# Mutating a nanobody against a Bacillota effector-binding domain

The target is an effector-binding domain-containing protein from Bacillota.

Target sequence: MNYQCKIIDEKVTHHVLVIKRTTTIKEMPKVLSECYSRIKGYLNGINEIPVGAPFVAFHNNDVEKLEIEVGMTVRKKIKGHKDIMARDIPGGKKVSCVHVGTYEEIEPNHDTIRRWMEEHNYKPKGVSYEFYVDDPLETVEGEIQTKVVFPLEQEVQ

Starting nanobody, numbered sequentially rather than by an antibody scheme: QVQLVESGGGLVQPGGSLRLSCAASGFFFGLYSMGWYRQAPGKQRELVARFTPRGSTNYADSVKGRFTISGDNAKNTVYLQMNSLKPEDTAVYYCNAFFRPSPLFGVSVDYWGQGTQVTVSS

Predicted structure:
């Protein structure tokens, strides 16, 4: 199981709609399904569609009390509704890692990416994003892709 | 209450065709990789066909060129078109939905249907 990490410098800001939730890791699949259904339903009701891959922003790593934002990217700024909040994901420097794994290869690799960032003197801002992507040209049989993104602090020198 | 409901199985002669359907509910369909597996008597369950949320497909070698997986996201339904059926295709066919919420935390989820019997016999 390999992460392929690189530094990127995004020039654009992404407009997103998110729902904030506190959850356990065990309940996360149900929470995500509920939140994405609500965001998609809202967008359909205003004749909009999401762009790109759906994502989760993680604000901590306590698997018994995860603070997350469940989100979708939109083409333009869209006003929020109730607990569906509009915000931006700013551009700037980020560490972007692609995880590729089979359906049966599920090993936690948080320490590997953390060590890689420390060795390269990259300091993350404390939020991470996981985008549920599948690139048809790069997907091997039985493998799925997740893009993990760590926005960086600008002051690391 | 997640449900995967298969339909379209049955008895067919060699060379015939069947179309299986799997209606999904209770989860956000657009996050899940959907697939068909089969289990013949005395054999292990094996992958037949799978597609990812972005439309990449994968087939077992034994069915390539004969079977086609497709999906209808608006109806939350996955299909398996099975052509040129052979006796070796006789099995219970299962719909599967798979999602990996976070590889960093090592969590995944599978949902399975109850299966539909396909019998290819003279």
């Amino acid at each position: 199981m390999n992460y392929q990490c690189k530094i990127i410098d995004e020039k654009v800001t992404h407009h997103v709609l998110v729902i904030k939730r506190t959850t356990t890791i065990k309940e996360m699949p149900k929470v995500l399904s509920e939140c994405y259904s609500r965001i998609k339903g809202y967008l359909n009701g205003i004749n909009e569609i999401p762009v790109g891959a759906p994502f989760v922003a993680f604000h901590n790593n306590d698997v018994e009390k995860l603070e997350i934002e469940v989100g979708m990217t939109v083409r333009k700024k869209i006003k929020g509704h109730k607990d569906i909040m509009a915000r931006d994901i700013p551009g700037g420097k980020k560490v972007s890692c692609v995880h590729v794994g089979t359906y049966e290869e599920i090993e936690p690799n948080h320490d590997t990416i953390r060590r890689w960032m420390e060795e390269h003197n990259y300091k993350p801002k404390g939020v991470s994003y996981e985008f549920y992507v599948d690139d048809p040209l790069e997907t091997v049989e039985g493998e799925i892709q997740t893009k993990v993104v760590f926005p960086l602090e600008q002051e690391v020198q | 209450q997640v449900q995967l409901v298969e339909s379209g199985g049955g008895l067919v002669q060699p060379g015939g065709s069947l179309r299986l359907s799997c209606a999904a509910s209770g989860f956000f369909f657009g996050l899940y990789s959907m697939g068909w597996y089969r289990q013949a008597p005395g054999k292990q369950r094996e992958l037949v066909a799978r597609f990812t949320p972005r439309g990449s497909t994968n087939y077992a070698d034994s069915v390539k060129g004969r079977f086609t997986i497709s999906g209808d996201n608006a109806k939350n339904t996955v299909y398996l078109q099975m052509n040129s059926l052979k006796p070796e295709d006789t099995a219970v066919y299962y719909c599967n939905a798979f999602f990996r919420p976070s590889p960093l935390f090592g969590v995944s989820v599978d949902y399975w249907g109850q299966g539909t019997q396909v019998t290819v016999s003279s």

All structures and outcomes here were computed, not measured.

Design 1. With Tyr32Thr, predicted binding went down sharply from the starting nanobody, the first incumbent. In CDR1, Tyr32 had only grazed the target's Pro29 and Ser33, yet the threonine variant could not be placed reliably. Such light contacts do not explain the loss, though the ring may have supported the nanobody's own loops.

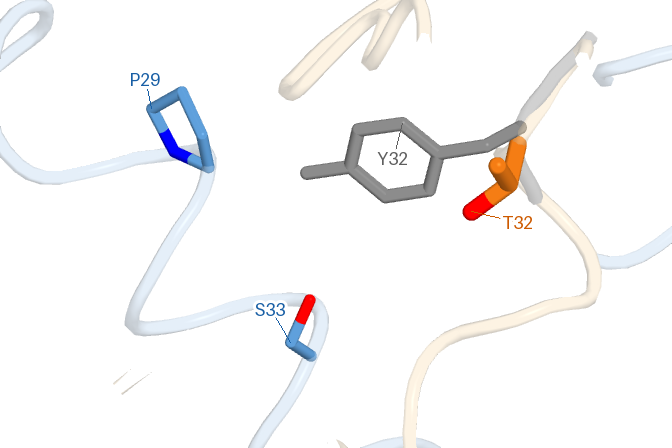
Tyr32Thr overlaid on the earlier pose, with the old side chain in gray, the new in orange, and target Pro29 and Ser33 in blue. Each close-up shows one of several predicted models, with close polar atoms joined by dashes; the text follows the consensus of the predictions, so the two can differ.

Design 2. Modelled engagement of the target by the Phe99Tyr/Asp110Asn variant waned greatly. In CDR3, Phe99 had rested against the target's Leu32 and Tyr132, while Asp110 had hydrogen-bonded to its Tyr103. No dependable binding arrangement emerged. Either the added hydroxyl or the lost charge could have been responsible.

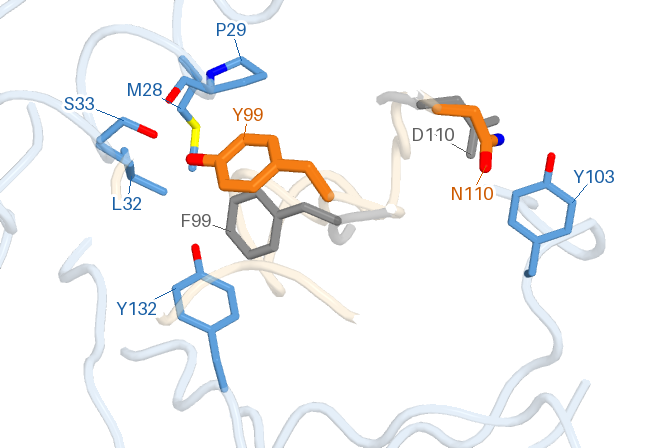
Phe99Tyr/Asp110Asn overlaid on the earlier pose, near target Leu32, Tyr103 and Tyr132.

Design 3. The Val109Tyr variant was predicted to be a far worse binder than the incumbent. The CDR3 tyrosine kept valine's contact with target Pro29 and added a hydrogen bond to the backbone of target Ile25. However, the nanobody's Pro101 lost its contact with Pro29 as its Phe99 gained one, and its Arg54 lost a hydrogen bond to target Gly52. The larger ring may have displaced its neighbours.

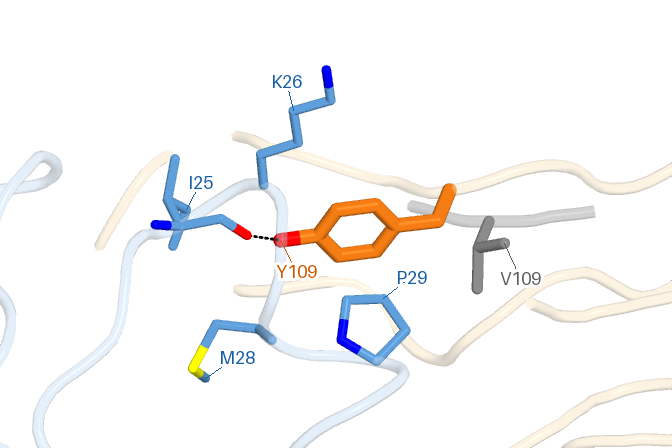
Val109Tyr beside target Ile25 and Pro29.

Design 4. According to the prediction, the Phe28Ile variant bound much worse than the incumbent. Phe28, in CDR1, had lain against the target's helix residues Ser33, Tyr36, Ser37 and Lys40 and reached its Met72. Isoleucine left the binding position uncertain, perhaps because a shorter, branched side chain could not cover that patch.

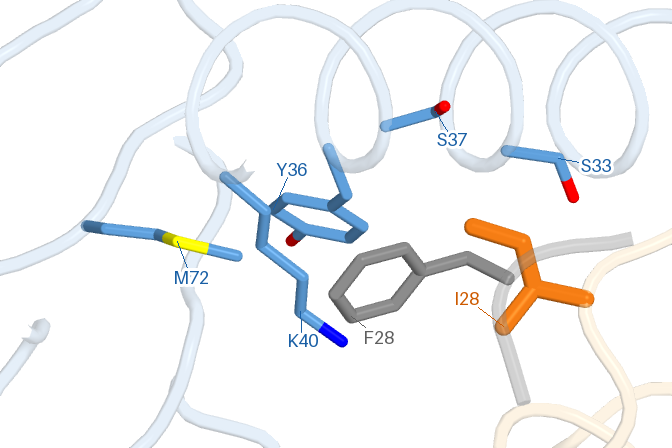
Phe28Ile beside target Tyr36, Lys40 and Met72.

Design 5. With Thr52Asn, predicted binding roughly stayed put. This CDR2 position traded packing against target Asp134 for a hydrogen bond to it. Polar groups give up bonds to water when they pair, which may explain the even trade. The mutation was not kept.

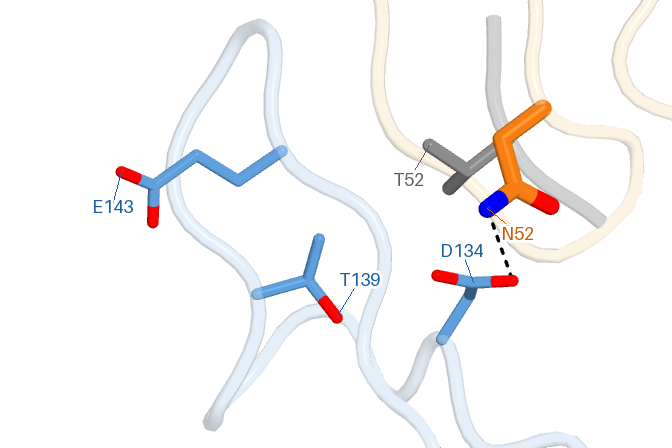
Thr52Asn beside target Asp134.

Design 6. Computed engagement by the Thr52Val/Ser56Asp variant fell steeply. The original CDR2 residues had touched target Asp134 and Pro136 respectively, and the variant had no convincing fit. Removing a hydroxyl and adding a negative charge near an acidic stretch of the target were both plausible causes.

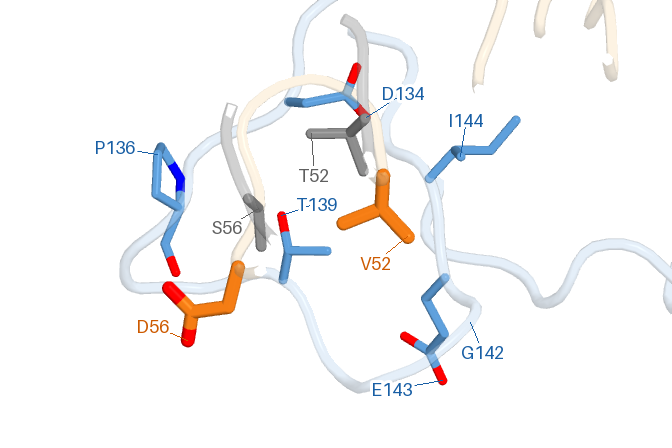
Thr52Val/Ser56Asp overlaid on the earlier pose, near target Asp134 and Pro136.

Design 7. The Phe28Arg variant was modelled as a much poorer binder than the incumbent. As with isoleucine, the complex became uncertain once the ring against the target helix was gone. Arginine has ample length and isoleucine is hydrophobic, so the two results suggested a need for phenylalanine's flat aromatic face.

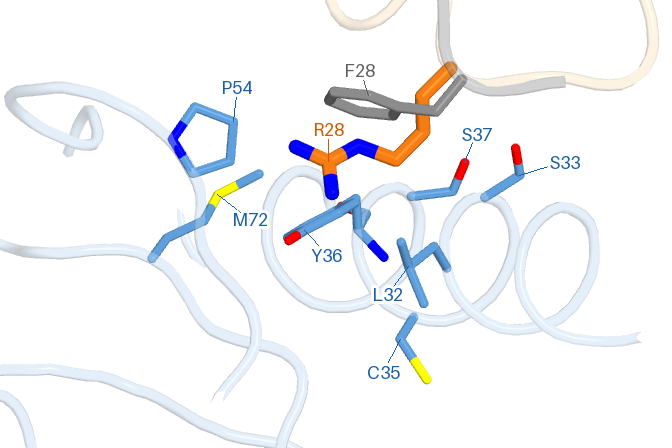
Phe28Arg overlaid on the earlier pose, near target Ser33, Tyr36 and Met72.

Design 8. The prediction had the Arg100Glu variant binding far worse than the incumbent. Arg100, in CDR3, had hydrogen-bonded to the backbone of target Gly101 and Thr102, whereas glutamate merely leaned on target Ile106. Glutamate cannot donate hydrogen bonds to backbone carbonyls, and the target's nearby Glu104 and Glu105 may have repelled it.

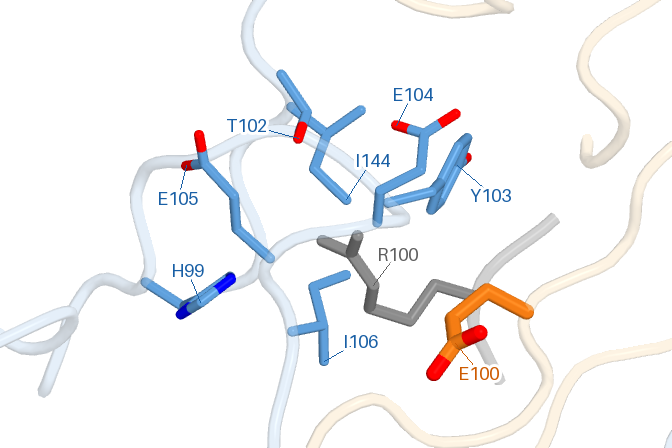
Arg100Glu beside target Thr102, Glu104, Glu105 and Ile106.

Design 9. With Phe99Ser, expected binding dropped a long way. The CDR3 ring that had met target Leu32 and Tyr132 was gone, and no trustworthy complex was found. A small polar serine probably could not fill that hydrophobic space.

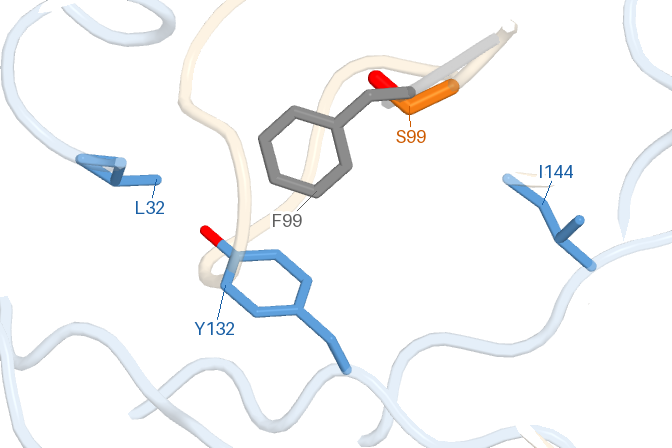
Phe99Ser overlaid on the earlier pose, near target Leu32 and Tyr132.

Design 10. Predicted engagement by the Arg100His/Val109Thr variant weakened severely, and its placement was unreliable. Histidine may have been too short to reach the target backbone as arginine had, while threonine put a hydroxyl where valine had touched target Pro29. The two effects could not be separated.

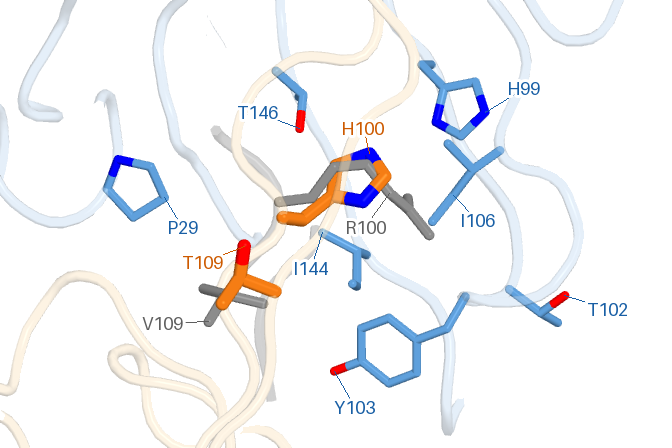
Arg100His/Val109Thr with target Pro29, Thr102 and Tyr103.

Design 11. The Phe28Leu/Leu31Ile variant was a far weaker predicted binder than the incumbent. Both original CDR1 residues had contacted target Tyr36, with Leu31 also meeting target Pro54 and Tyr132. The replacements remained hydrophobic but gave no well-defined complex, suggesting that shape mattered at one or both positions.

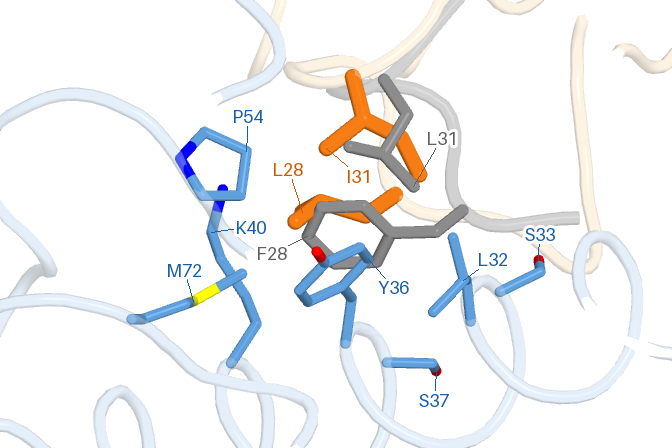
Phe28Leu/Leu31Ile with target Tyr36, Pro54 and Met72.

Design 12. According to the prediction, the Pro103Ala variant bound better than the incumbent and replaced it. Alanine kept this CDR3 position against target His99 and Thr146, and its backbone gained a hydrogen bond to target Glu130. The nanobody's neighbouring Leu104 added backbone hydrogen bonds to target Asn109 and Glu130, plus contact with target Phe150. Proline lacks a backbone NH, so supplying one and relaxing the loop probably outweighed the hydrogen bonds lost by the nanobody's Arg54 and Arg100.

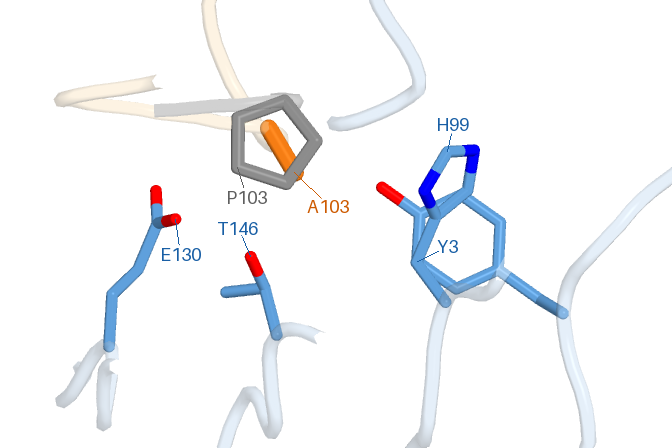
Pro103Ala beside target His99, Glu130 and Thr146.

Design 13. With Arg54Ile/Gly106Tyr added to the new incumbent, modelled binding went down sharply. In CDR2, Ile54 kept the contact with target Asp134 and added its Pro136. In CDR3, Tyr106 pressed against target Glu107, Pro108 and Asn109, a region glycine had only skimmed. The nanobody's Leu104 lost its backbone bond to Asn109, hinting at crowding, though neither mutation was tested alone.

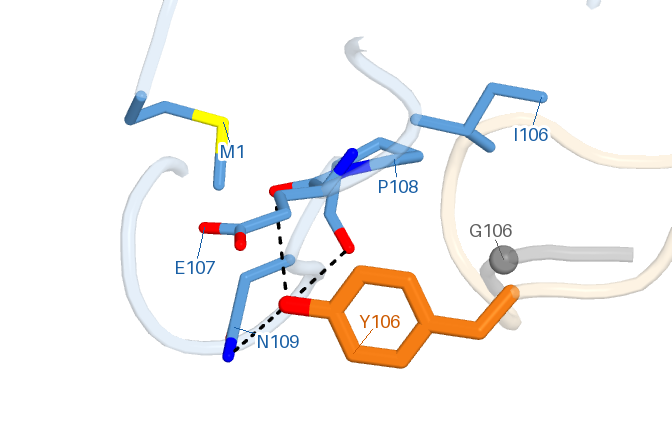
Gly106Tyr beside target Glu107, Pro108 and Asn109.

Design 14. Predicted engagement by the Pro101Tyr variant intensified, and the mutation was carried forward. The CDR3 tyrosine preserved proline's contacts with target Met28 and Pro29 and its backbone hydrogen bond to target Tyr132. It also reached target Ile25, packing against it and hydrogen-bonding to its backbone, while the nanobody's Arg100 regained its bond to target Thr102. Tyrosine had reached Ile25 from position 109 too, but seemed to fit more comfortably here.

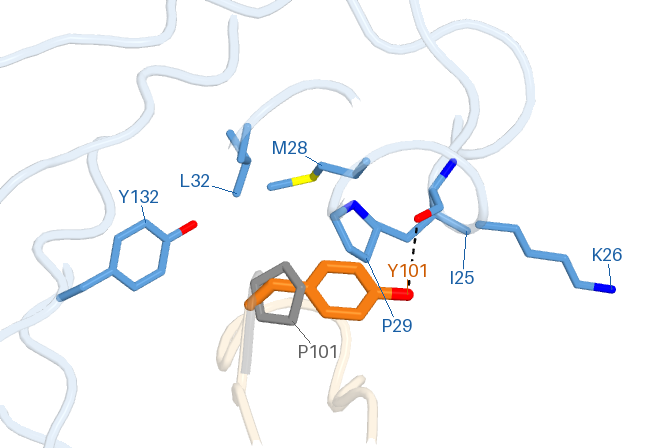
Pro101Tyr beside target Ile25, Met28, Pro29 and Tyr132.

Design 15. The Ser33Thr/Arg54Ser variant was a better predicted binder than the incumbent and took its place. In CDR1, serine had scarcely reached target Ile144, whereas Thr33 packed against and hydrogen-bonded to target Tyr103. In CDR2, Ser54 gave up arginine's contacts with target Ala53 and Tyr132 but hydrogen-bonded to target Asp134 through both backbone and side chain. Either mutation, or both, could have supplied the gain.

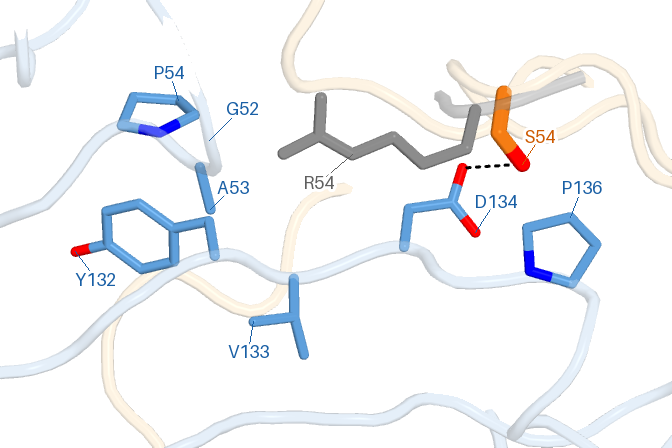
Arg54Ser beside target Ala53, Tyr132 and Asp134.

Design 16. By the computed result, the Phe28Ser/Arg50Met variant bound far worse than the incumbent. Ser28 only brushed target Ser33, leaving the helix patch largely uncovered. In CDR2, Met50 lost arginine's packing against target Tyr103, and the nanobody's Thr33 lost its hydrogen bond there. Earlier designs made the missing ring a likely cause, but methionine may have contributed.

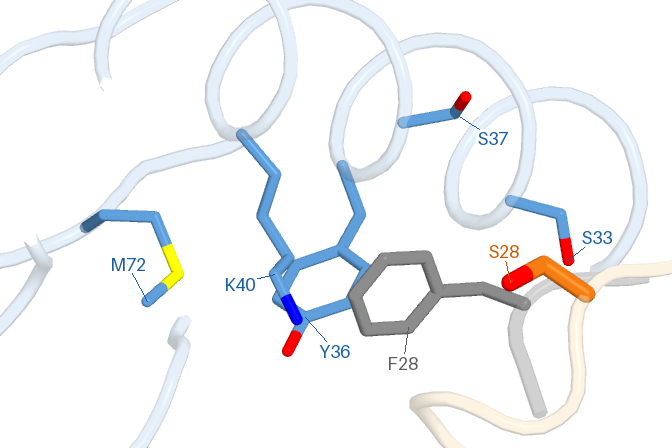
Phe28Ser beside target Ser33, Tyr36 and Met72.

Design 17. With Tyr101Gly, predicted binding went down. Glycine gave up the packing against target Ile25, Met28 and Pro29, along with the hydrogen bonds to target Ile25 and Tyr132. Since both proline and tyrosine had held the backbone bond to Tyr132, glycine's flexibility may also have unsettled the loop. Tyrosine stayed.

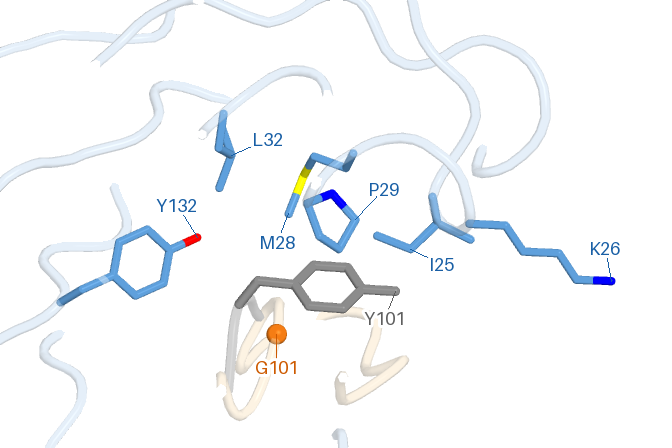
Tyr101Gly beside target Ile25, Met28, Pro29 and Tyr132.

Design 18. Modelled engagement by the Ser54Gly variant persisted about unchanged, and the incumbent was retained. Glycine lost serine's side-chain contacts with target Asp134 but kept the backbone hydrogen bond, suggesting that the hydroxyl contributed little.

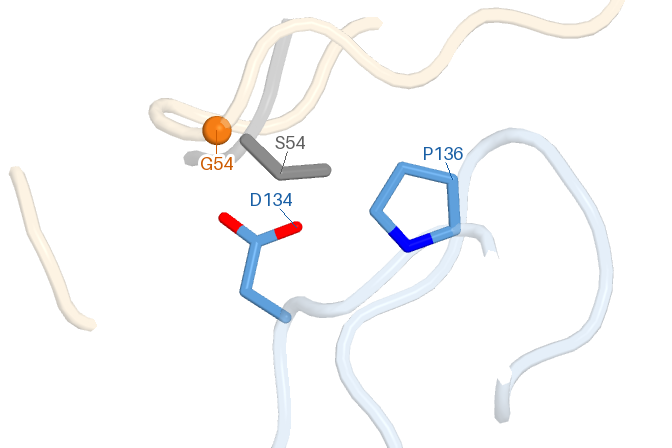
Ser54Gly beside target Asp134 and Pro136.

The best design overall was design 15, carrying Ser33Thr/Arg54Ser/Pro101Tyr/Pro103Ala. It was predicted to bind far better than the starting nanobody, with a confidently modelled interface.

Final sequence: QVQLVESGGGLVQPGGSLRLSCAASGFFFGLYTMGWYRQAPGKQRELVARFTPSGSTNYADSVKGRFTISGDNAKNTVYLQMNSLKPEDTAVYYCNAFFRYSALFGVSVDYWGQGTQVTVSS

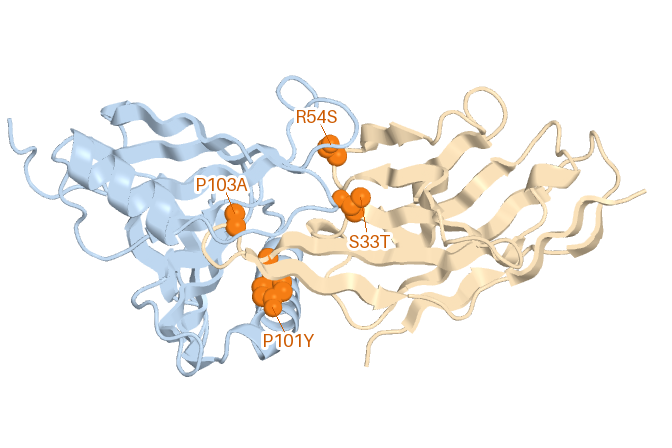
The final complex, with the target in pale blue, the nanobody in pale orange, and side chains that differ from the start as orange spheres.

The predictions favored a binder with aromatic rings against the target's helical surface: Phe28 on target Tyr36 and its neighbours, Phe99 on target Leu32, and Tyr101 on target Ile25, Met28 and Pro29. They also favored a long hydrogen-bond donor, arginine, at nanobody position 100, alanine with its free backbone NH at 103, and compact valine at 109. The nanobody's Leu31, Phe98, Leu104 and Phe105 supplied further hydrophobic contacts, though none was tested alone. Threonine at 33, facing target Tyr103, and serine at 54, facing target Asp134, were favored as a pair, with glycine serving about equally at 54.

The predictions argued against removing the nanobody's rings at 28, 32, 99 or 101, placing an acid at 100, or adding bulk at 109. Extra contacts alone did not ensure better predicted binding, and the favored mutations seemed to be those the surrounding loops could accommodate.